# Substitutions in a minibinder against a Rap1a immunity protein domain-containing protein

The binder covers a mostly helical surface of its target, a Rap1a immunity protein domain-containing protein from Betaproteobacteria. Histidines and nonpolar side chains lie along this patch, with arginines, glutamines and a tyrosine around them. The 93-residue minibinder meets it with two helices and an N-terminal loop.

Target sequence: MSKSSTGSRTSALVLVSALLVGQASAMSLRELQALEITEEQGENFASYYLVGVMEGALEAQLHAARNGAKAVICLKGRSLEPHMARHLFDAERQRNAGVYEADMPVSLVMTNALTQVYPC

Starting binder: MARRGRKFSREEMKAFLAGMVERELREFRRAKKRDPSLTDEEIAAKIAPDIVPILKGEGVPMPEIKELLKEVFESRGEDDLLEYIEDYLEELD

Predicted structure:
């Protein structure tokens, strides 16, 4: 049984609980795997989510850098094709198998992957 | 970030690389449908930058990267692409 859309708590709460975590953008590793298993097109949906997570992490890095933060992901002029998201995610999850708990967010894995593969 | 749970065995690395190569080839079959003039040389020049940094990030030295790429591409019958990928790797080192 997979976890469907966000729980009623998130949508029922007048939008107040954002402080609890990045749960609005954070699909967990368990949820991603469940999506892949339970839906006919689950692998495609998971792949699209991973692309969004990768592009979001890169945009956040660019925004932070424009505002003076030190960059930790450096593509050095390269742009990443969407299919790279799966490569990066799979590599990081396998590299650190046993470190990532099922409740951890997919975005943590992706950010760590980008930092590892494209360091400054 | 050198902290890792465990090191890949060679067979695990090869299987992981094979999965990446399969996805790359699928993407470039689509690209070739959109632009039939794409050559194997152009395709290889796109594949290598997608894969090599990931293998380097795993700590794999370049001689082993070359061996793994050879094994995976040959097992798929992609000897022509492999030749161009090897040329690309020579230019990096």
């Amino acid at each position: 049984m997979s976890k469907s859309s966000t729980g009623s708590r998130t949508s029922a709460l007048v939008l107040v609980s954002a402080l609890l975590v990045g749960q609005a953008s954070a699909m967990s590793l368990r949820e991603l795997q469940a999506l892949e298993i339970t839906e006919e097109q689950g692998e495609n949906f998971a792949s699209y989510y991973l692309v969004g997570v990768m592009e979001g992490a890169l945009e956040a890095q660019l925004h932070a850098a424009r505002n003076g933060a030190k960059a930790v992901i450096c593509l050095k002029g390269r742009s990443l094709e969407p299919h790279m998201a799966r490569h990066l995610f799979d590599a990081e999850r396998q590299r650190n198998a046993g470190v990532y708990e099922a409740d951890m967010p997919v975005s943590l894995v992706m950010t760590n992957a980008l930092t590892q593969v494209y360091p400054c | 970030m050198a902290r890792r749970g465990r090191k890949f065995s060679r067979e695990e690395m090869k299987a992981f690389l094979a999965g990446m190569v399969e996805r790359e080839l699928r993407e470039f079959r689509r690209a070739k449908k959109r632009d039939p003039s794409l050559t194997d040389e152009e395709i290889a020049a796109k594949i290598a930058p997608d894969i090599v940094p990931i293998l380097k990030g795993e700590g794999v030295p370049m001689p082993e990267i070359k061996e793994l790429l050879k094994e995976v591409f040959e097992s798929r019958g992609e000897d022509d692409l492999l030749e161009y990928i090897e040329d690309y790797l020579e230019e990096l080192d």

All structures and effects on binding described here are computed, not measured. Each step makes a substitution in the running best, which is initially the starting binder.

Step 1. Binder Pro53, which rests against target Tyr118 from helix 2, changes to His. Predicted binding is weaker, and the substitution is dropped. The variant has no reliable pose, but a larger ring may fit poorly where compact proline sits.

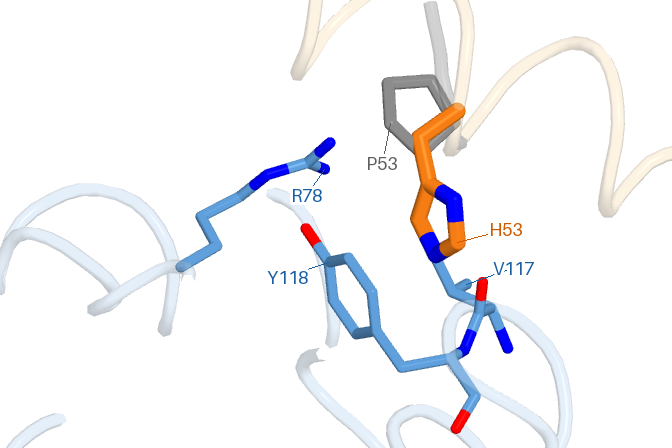
Pro53 to His, overlaid on the earlier pose, with the old side chain gray, the new one orange, and target Arg78, Val117 and Tyr118 blue. Throughout, dashed lines are the polar contacts of just the one model drawn; the text goes by what most predictions agree on, which may be fewer bonds.

Step 2. In the binder's loop, Arg3 to Glu reverses a charge that only grazes target Asn96. Predicted binding is about the same, so Arg3 stays. Glu3 has no lasting contact. Binder Arg6 gains a backbone-to-backbone hydrogen bond with target Arg95 while binder Gly5 loses its bond to target Asn96, changes that may cancel.

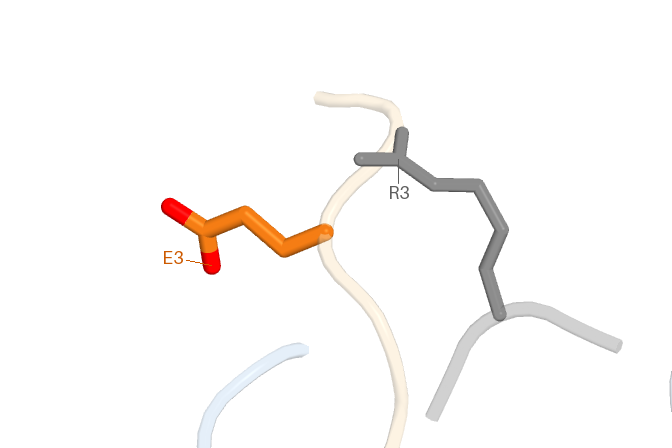
Arg3 to Glu, with the old binder overlaid on the new pose and no target residue close enough to draw.

Step 3. Phe16 to Ile replaces a ring on binder helix 1 that lies against target Asp90 and Ala91. The variant underperforms in silico and is set aside. Its placement is uncertain, but isoleucine probably cannot cover the target helix as the broad ring does.

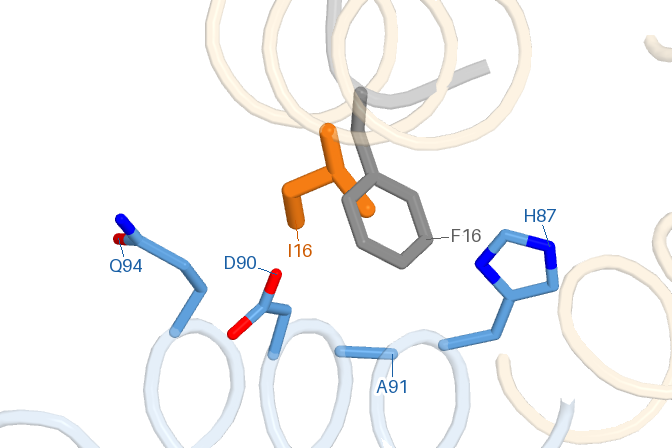
Phe16 to Ile, beside target His87, Asp90, Ala91 and Gln94.

Step 4. Binder Arg23, on helix 1, forms a salt bridge with target Glu43 and touches target His87 and the like-charged Arg86. Changing Arg23 to Gln is predicted to impair binding, so arginine remains. No dependable pose emerges, though losing the salt bridge is a plausible cost.

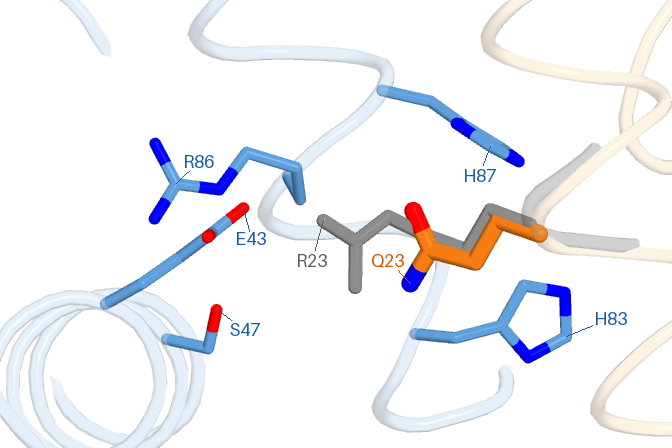
Arg23 to Gln, with target Glu43, Ser47, His83, Arg86 and His87.

Step 5. Glu24 to His alters the helix 1 residue that hydrogen-bonds to target His83 and His87 and leans on the former. Predicted binding is much weaker, and Glu24 is retained. The new contacts are unresolved; a carboxylate likely accepts hydrogen bonds from both histidines in a way another imidazole cannot.

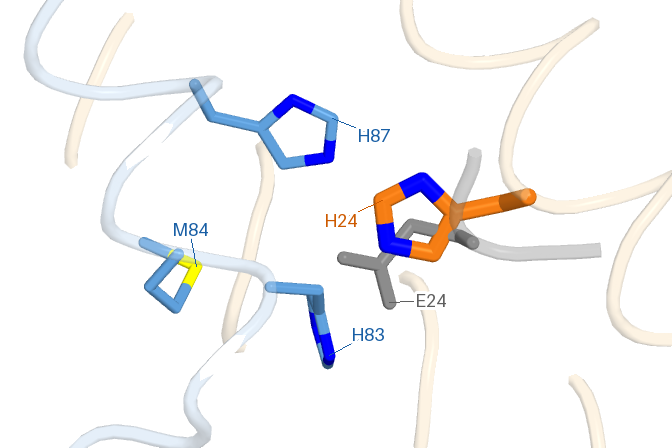
Glu24 to His, facing target His83, Met84 and His87.

Step 6. Arg23 to Asn puts a short amide where the binder reached target Glu43, Arg86 and His87. It underperforms badly in silico and is discarded. No pose is trustworthy, but asparagine is shorter than glutamine and costs more, which suggests that reach matters.

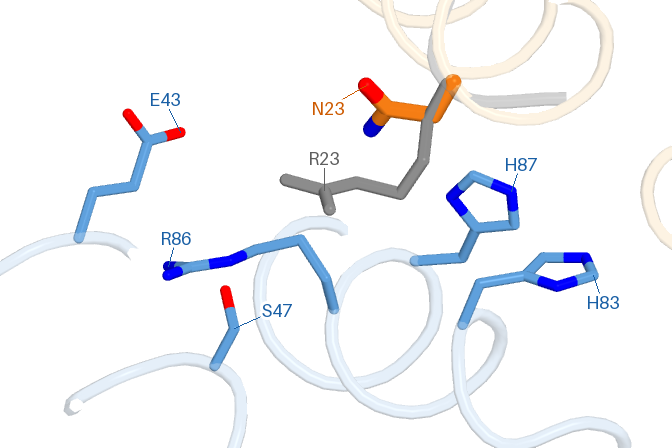
Arg23 to Asn, overlaid on the earlier pose, with target Glu43, Ser47, His83, Arg86 and His87.

Step 7. Binder Arg23 to Lys keeps the positive charge that pairs with target Glu43. Predicted binding is weaker, leaving the running best unchanged. The variant cannot be placed with confidence. Charge alone seems insufficient, perhaps because lysine lacks arginine's full length and flat tip.

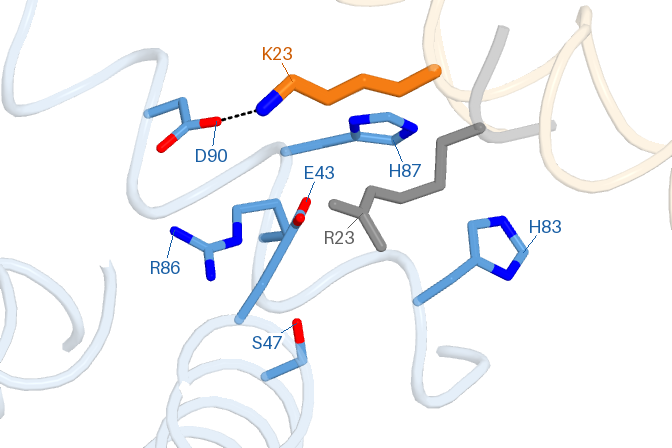
Arg23 to Lys, among target Glu43, Ser47, His83, Arg86, His87 and Asp90.

Step 8. Gly5 to Thr adds a side chain where the binder's loop backbone hydrogen-bonds to target Asn96. The two designs perform about equally in silico, and Gly5 stays. Thr5 touches target Arg95 and hydrogen-bonds to Asn96, while binder Ile54 gains contact with target Met84. These additions bring no evident benefit.

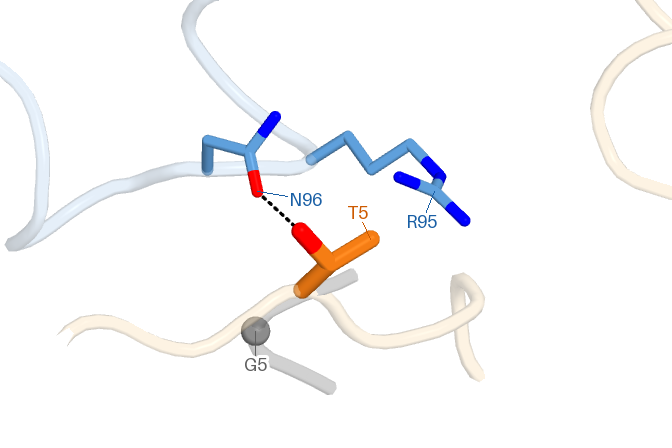
Gly5 to Thr, with the old binder overlaid on the new pose, near target Arg95 and Asn96.

Step 9. Glu12 to Thr changes a position on binder helix 1 with no persistent target contact. It is predicted to impair binding severely and is rejected. There is no reliable pose, and the contacts do not explain the loss. Threonine's lower helix propensity is one possibility.

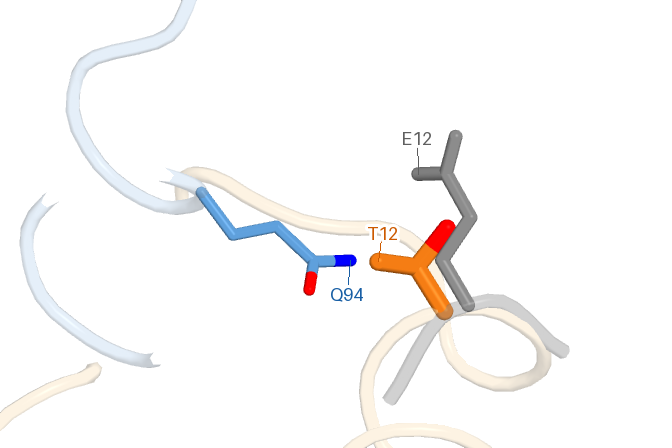
Glu12 to Thr, overlaid on the earlier pose, with target Gln94.

Step 10. Binder Met20, which lies against target His87 from helix 1, changes to Ile. Predicted binding is far weaker, so methionine stays. The resulting geometry is uncertain, but a flexible, unbranched chain may follow the histidine ring better than one branched near the backbone.

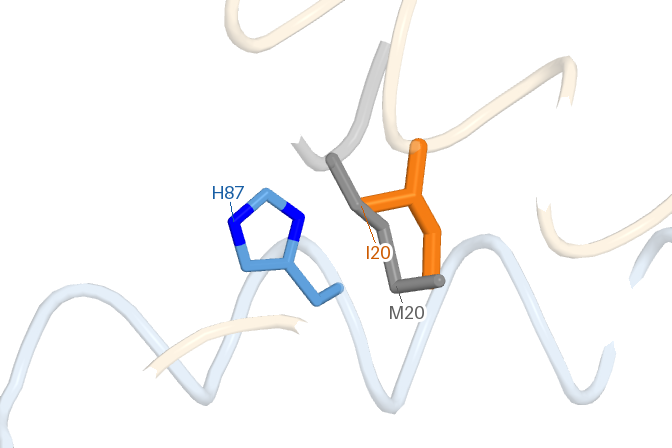
Met20 to Ile, next to target His87.

Step 11. On binder helix 2, Glu58 to Arg replaces a residue that contacts target Arg95 and forms a salt bridge with it. The variant underperforms in silico and is not kept. It has no clear pose; repulsion between the two arginines is a likely cause.

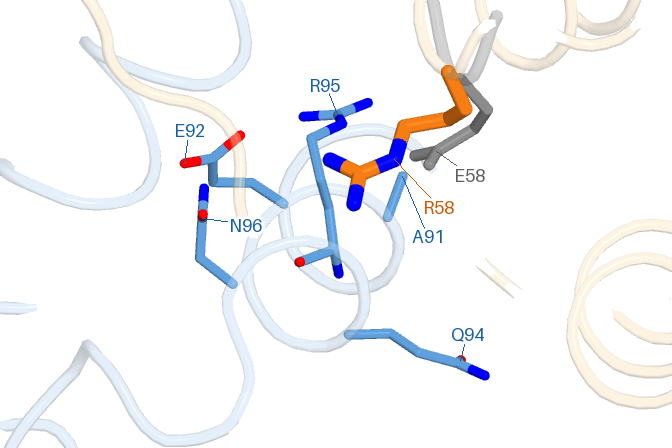
Glu58 to Arg, overlaid on the earlier pose, with target Ala91, Glu92, Gln94, Arg95 and Asn96.

Step 12. Phe28 to Tyr adds a hydroxyl to a ring on binder helix 1 that has no stable contact with the target. Predicted binding is much stronger, and this variant becomes the running best. Tyr28 settles against target His83, and binder Ile54 picks up target Met84. Since the Ile54 contact also appears in step 8 without benefit, the new packing on His83 is the likelier explanation.

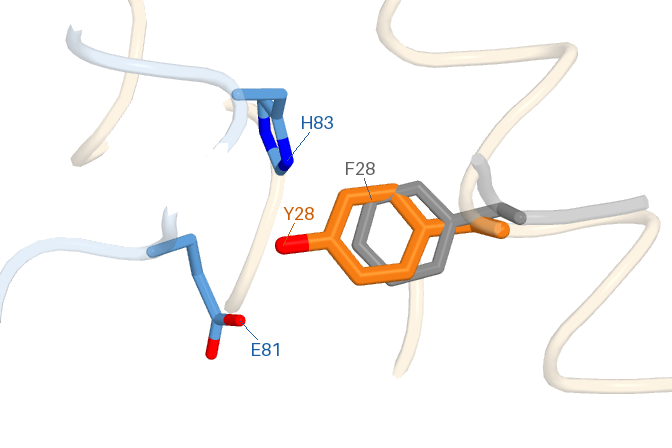
Phe28 to Tyr, with target Glu81 and His83.

Step 13. The neighboring binder residue, Glu27, touches target His83 and now changes to Val. The variant outperforms the running best in silico and replaces it, keeping Tyr28. Val27 touches the same histidine. A small nonpolar group may suit that ring better, and it removes a negative charge near binder Glu24.

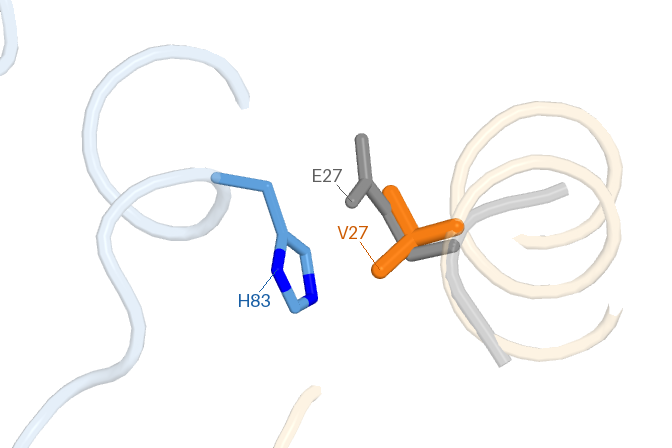
Glu27 to Val, beside target His83.

Step 14. Arg23 to Gln is tried in the new background, where the binder's arginine contacts target His83, Arg86 and His87 but no longer bridges to Glu43. Predicted binding is essentially unchanged, and Arg23 stays. Gln23 touches only target His87. Unlike in step 4, there is no salt bridge to lose, and reduced repulsion from target Arg86 may offset the lost packing.

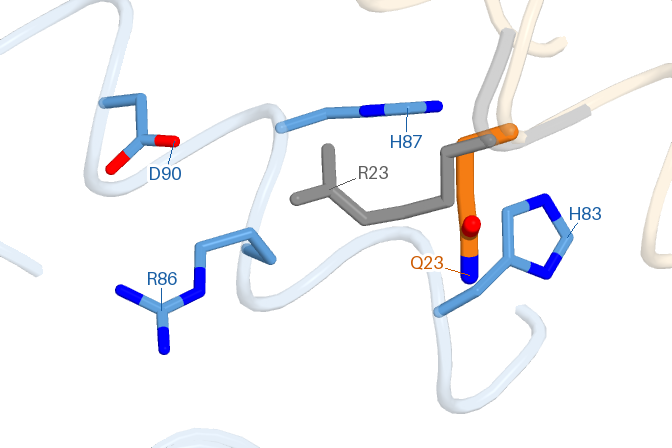
Arg23 to Gln, with target His83, Arg86, His87 and Asp90.

Step 15. Arg4 to Ser shortens a binder loop residue that, in the running best, merely brushes target Asn96. The substitution is about neutral in silico and is not carried forward. Ser4 makes no sustained contact, suggesting that this side chain contributes little.

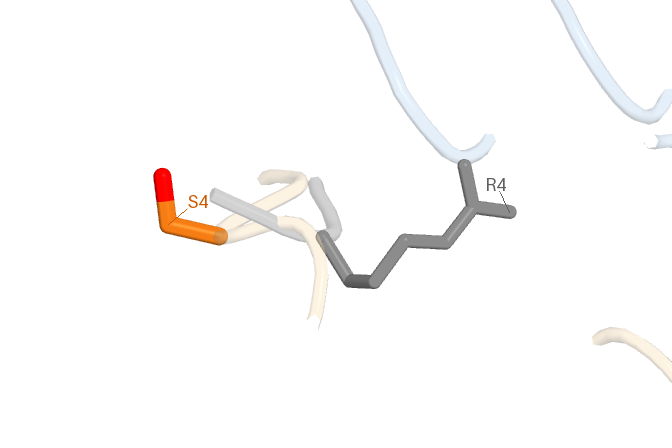
Arg4 to Ser, with the old binder overlaid on the new pose and no target residue near enough to show.

Step 16. Binder Glu24 to Leu puts a hydrocarbon in place of the group that hydrogen-bonds to target His83 and His87. This is predicted to impair binding greatly, so Glu24 remains. No convincing pose is found. Together with step 5, the result points to a need for the carboxylate's hydrogen bonds.

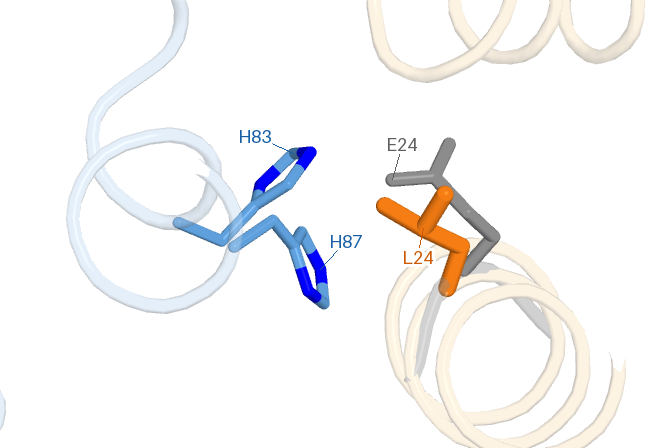
Glu24 to Leu, facing target His83 and His87.

Step 17. Phe8 to Val shrinks a binder loop residue that rests on target Gln94 and Arg95. It is predicted to improve binding and joins Val27 and Tyr28 in the running best. Val8 touches only target Gln94, and binder Glu58 loses its salt bridge with target Arg95. These losses do not explain the gain, though a smaller residue might let the loop settle more easily.

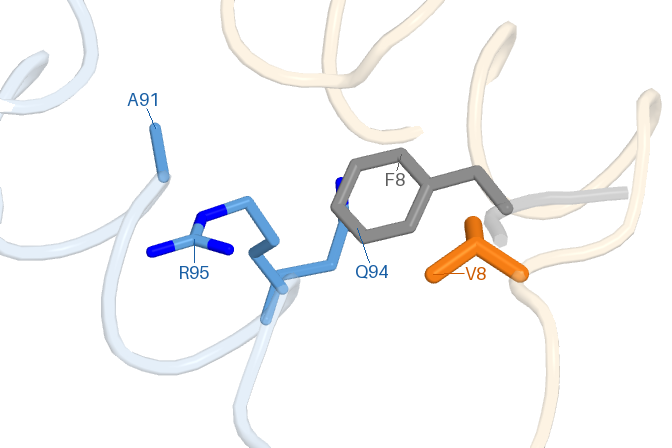
Phe8 to Val, near target Ala91, Gln94 and Arg95.

Step 18. Binder Pro53 to Tyr places an aromatic ring at the position touching target Tyr118. The variant underperforms by a wide margin in silico, and proline is kept. Tyr53 still meets target Tyr118 and also reaches Arg78, so added contact is no guarantee of benefit. As with histidine, the ring may be too bulky, or proline may help shape helix 2.

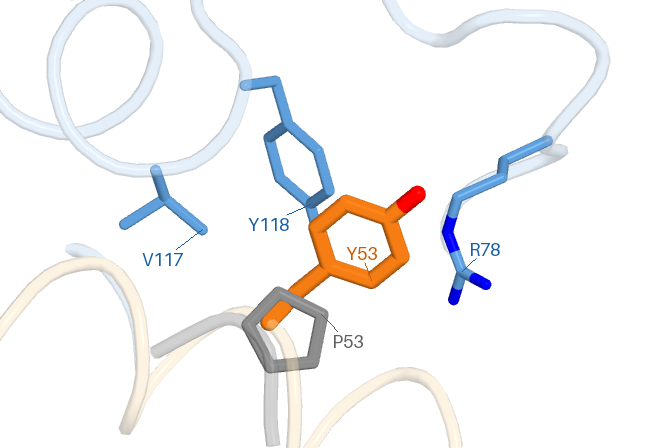
Pro53 to Tyr, with target Arg78, Val117 and Tyr118.

Step 19. Arg23 to Val puts a short, branched residue where the binder lies across target His83, Arg86 and His87. Predicted binding is much weaker, and the substitution is dropped. Its pose is unresolved, but valine, like asparagine, probably lacks the reach that lets glutamine touch target His87.

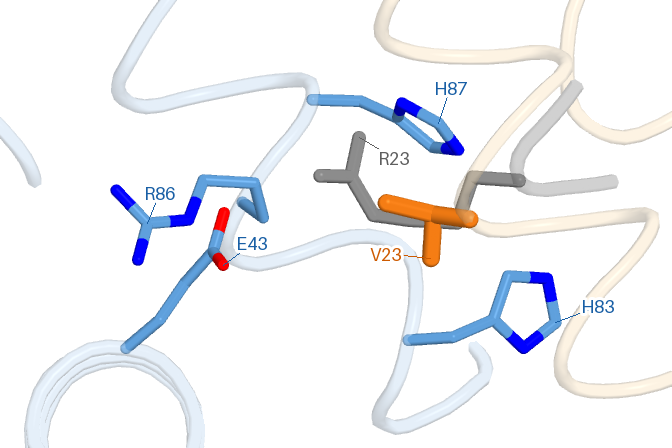
Arg23 to Val, with target Glu43, His83, Arg86 and His87.

The best design overall combines Phe8 to Val, Glu27 to Val and Phe28 to Tyr. Its predicted binding is far stronger than that of the start, and its interface is modelled with confidence.

Final binder: MARRGRKVSREEMKAFLAGMVERELRVYRRAKKRDPSLTDEEIAAKIAPDIVPILKGEGVPMPEIKELLKEVFESRGEDDLLEYIEDYLEELD

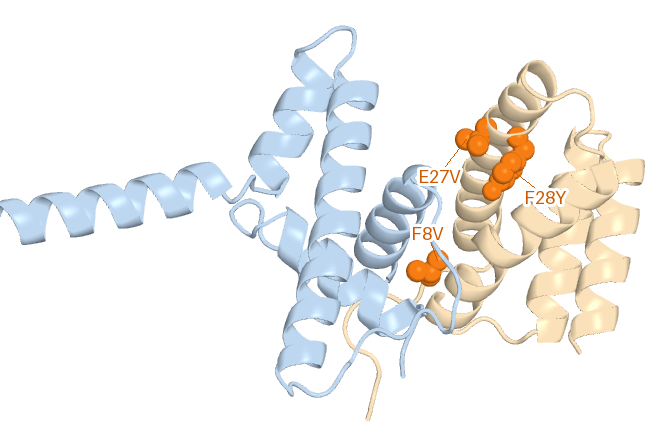
The final complex, with the target pale blue, the binder pale orange, and the side chains that differ from the start as orange spheres.

The predictions favor a binder that surrounds target His83 and His87. On binder helix 1, this means a Glu24 carboxylate bonded to both, flexible Met20 against His87, and nonpolar Val27 and aromatic Tyr28 against His83. Binder position 23 favors a long side chain, with glutamine matching arginine only in the background lacking the salt bridge. The ring of binder Phe16 covers target Asp90, Ala91 and Gln94.

On helix 2, the predictions favor compact Pro53 against target Tyr118, and glutamate over arginine at binder position 58, near target Arg95. Binder Asp50 hydrogen-bonds to target His83, and binder Ile54 contacts target Met84, His87, Leu88 and Val117, although neither binder position is varied here. The binder's loop tolerates the changes at positions 3 to 5 and does better with valine at 8. The computed results argue against large rings at binder position 53, short side chains at 23, loss of the carboxylate at 24, and the beta-branched replacements tried at 12, 16 and 20.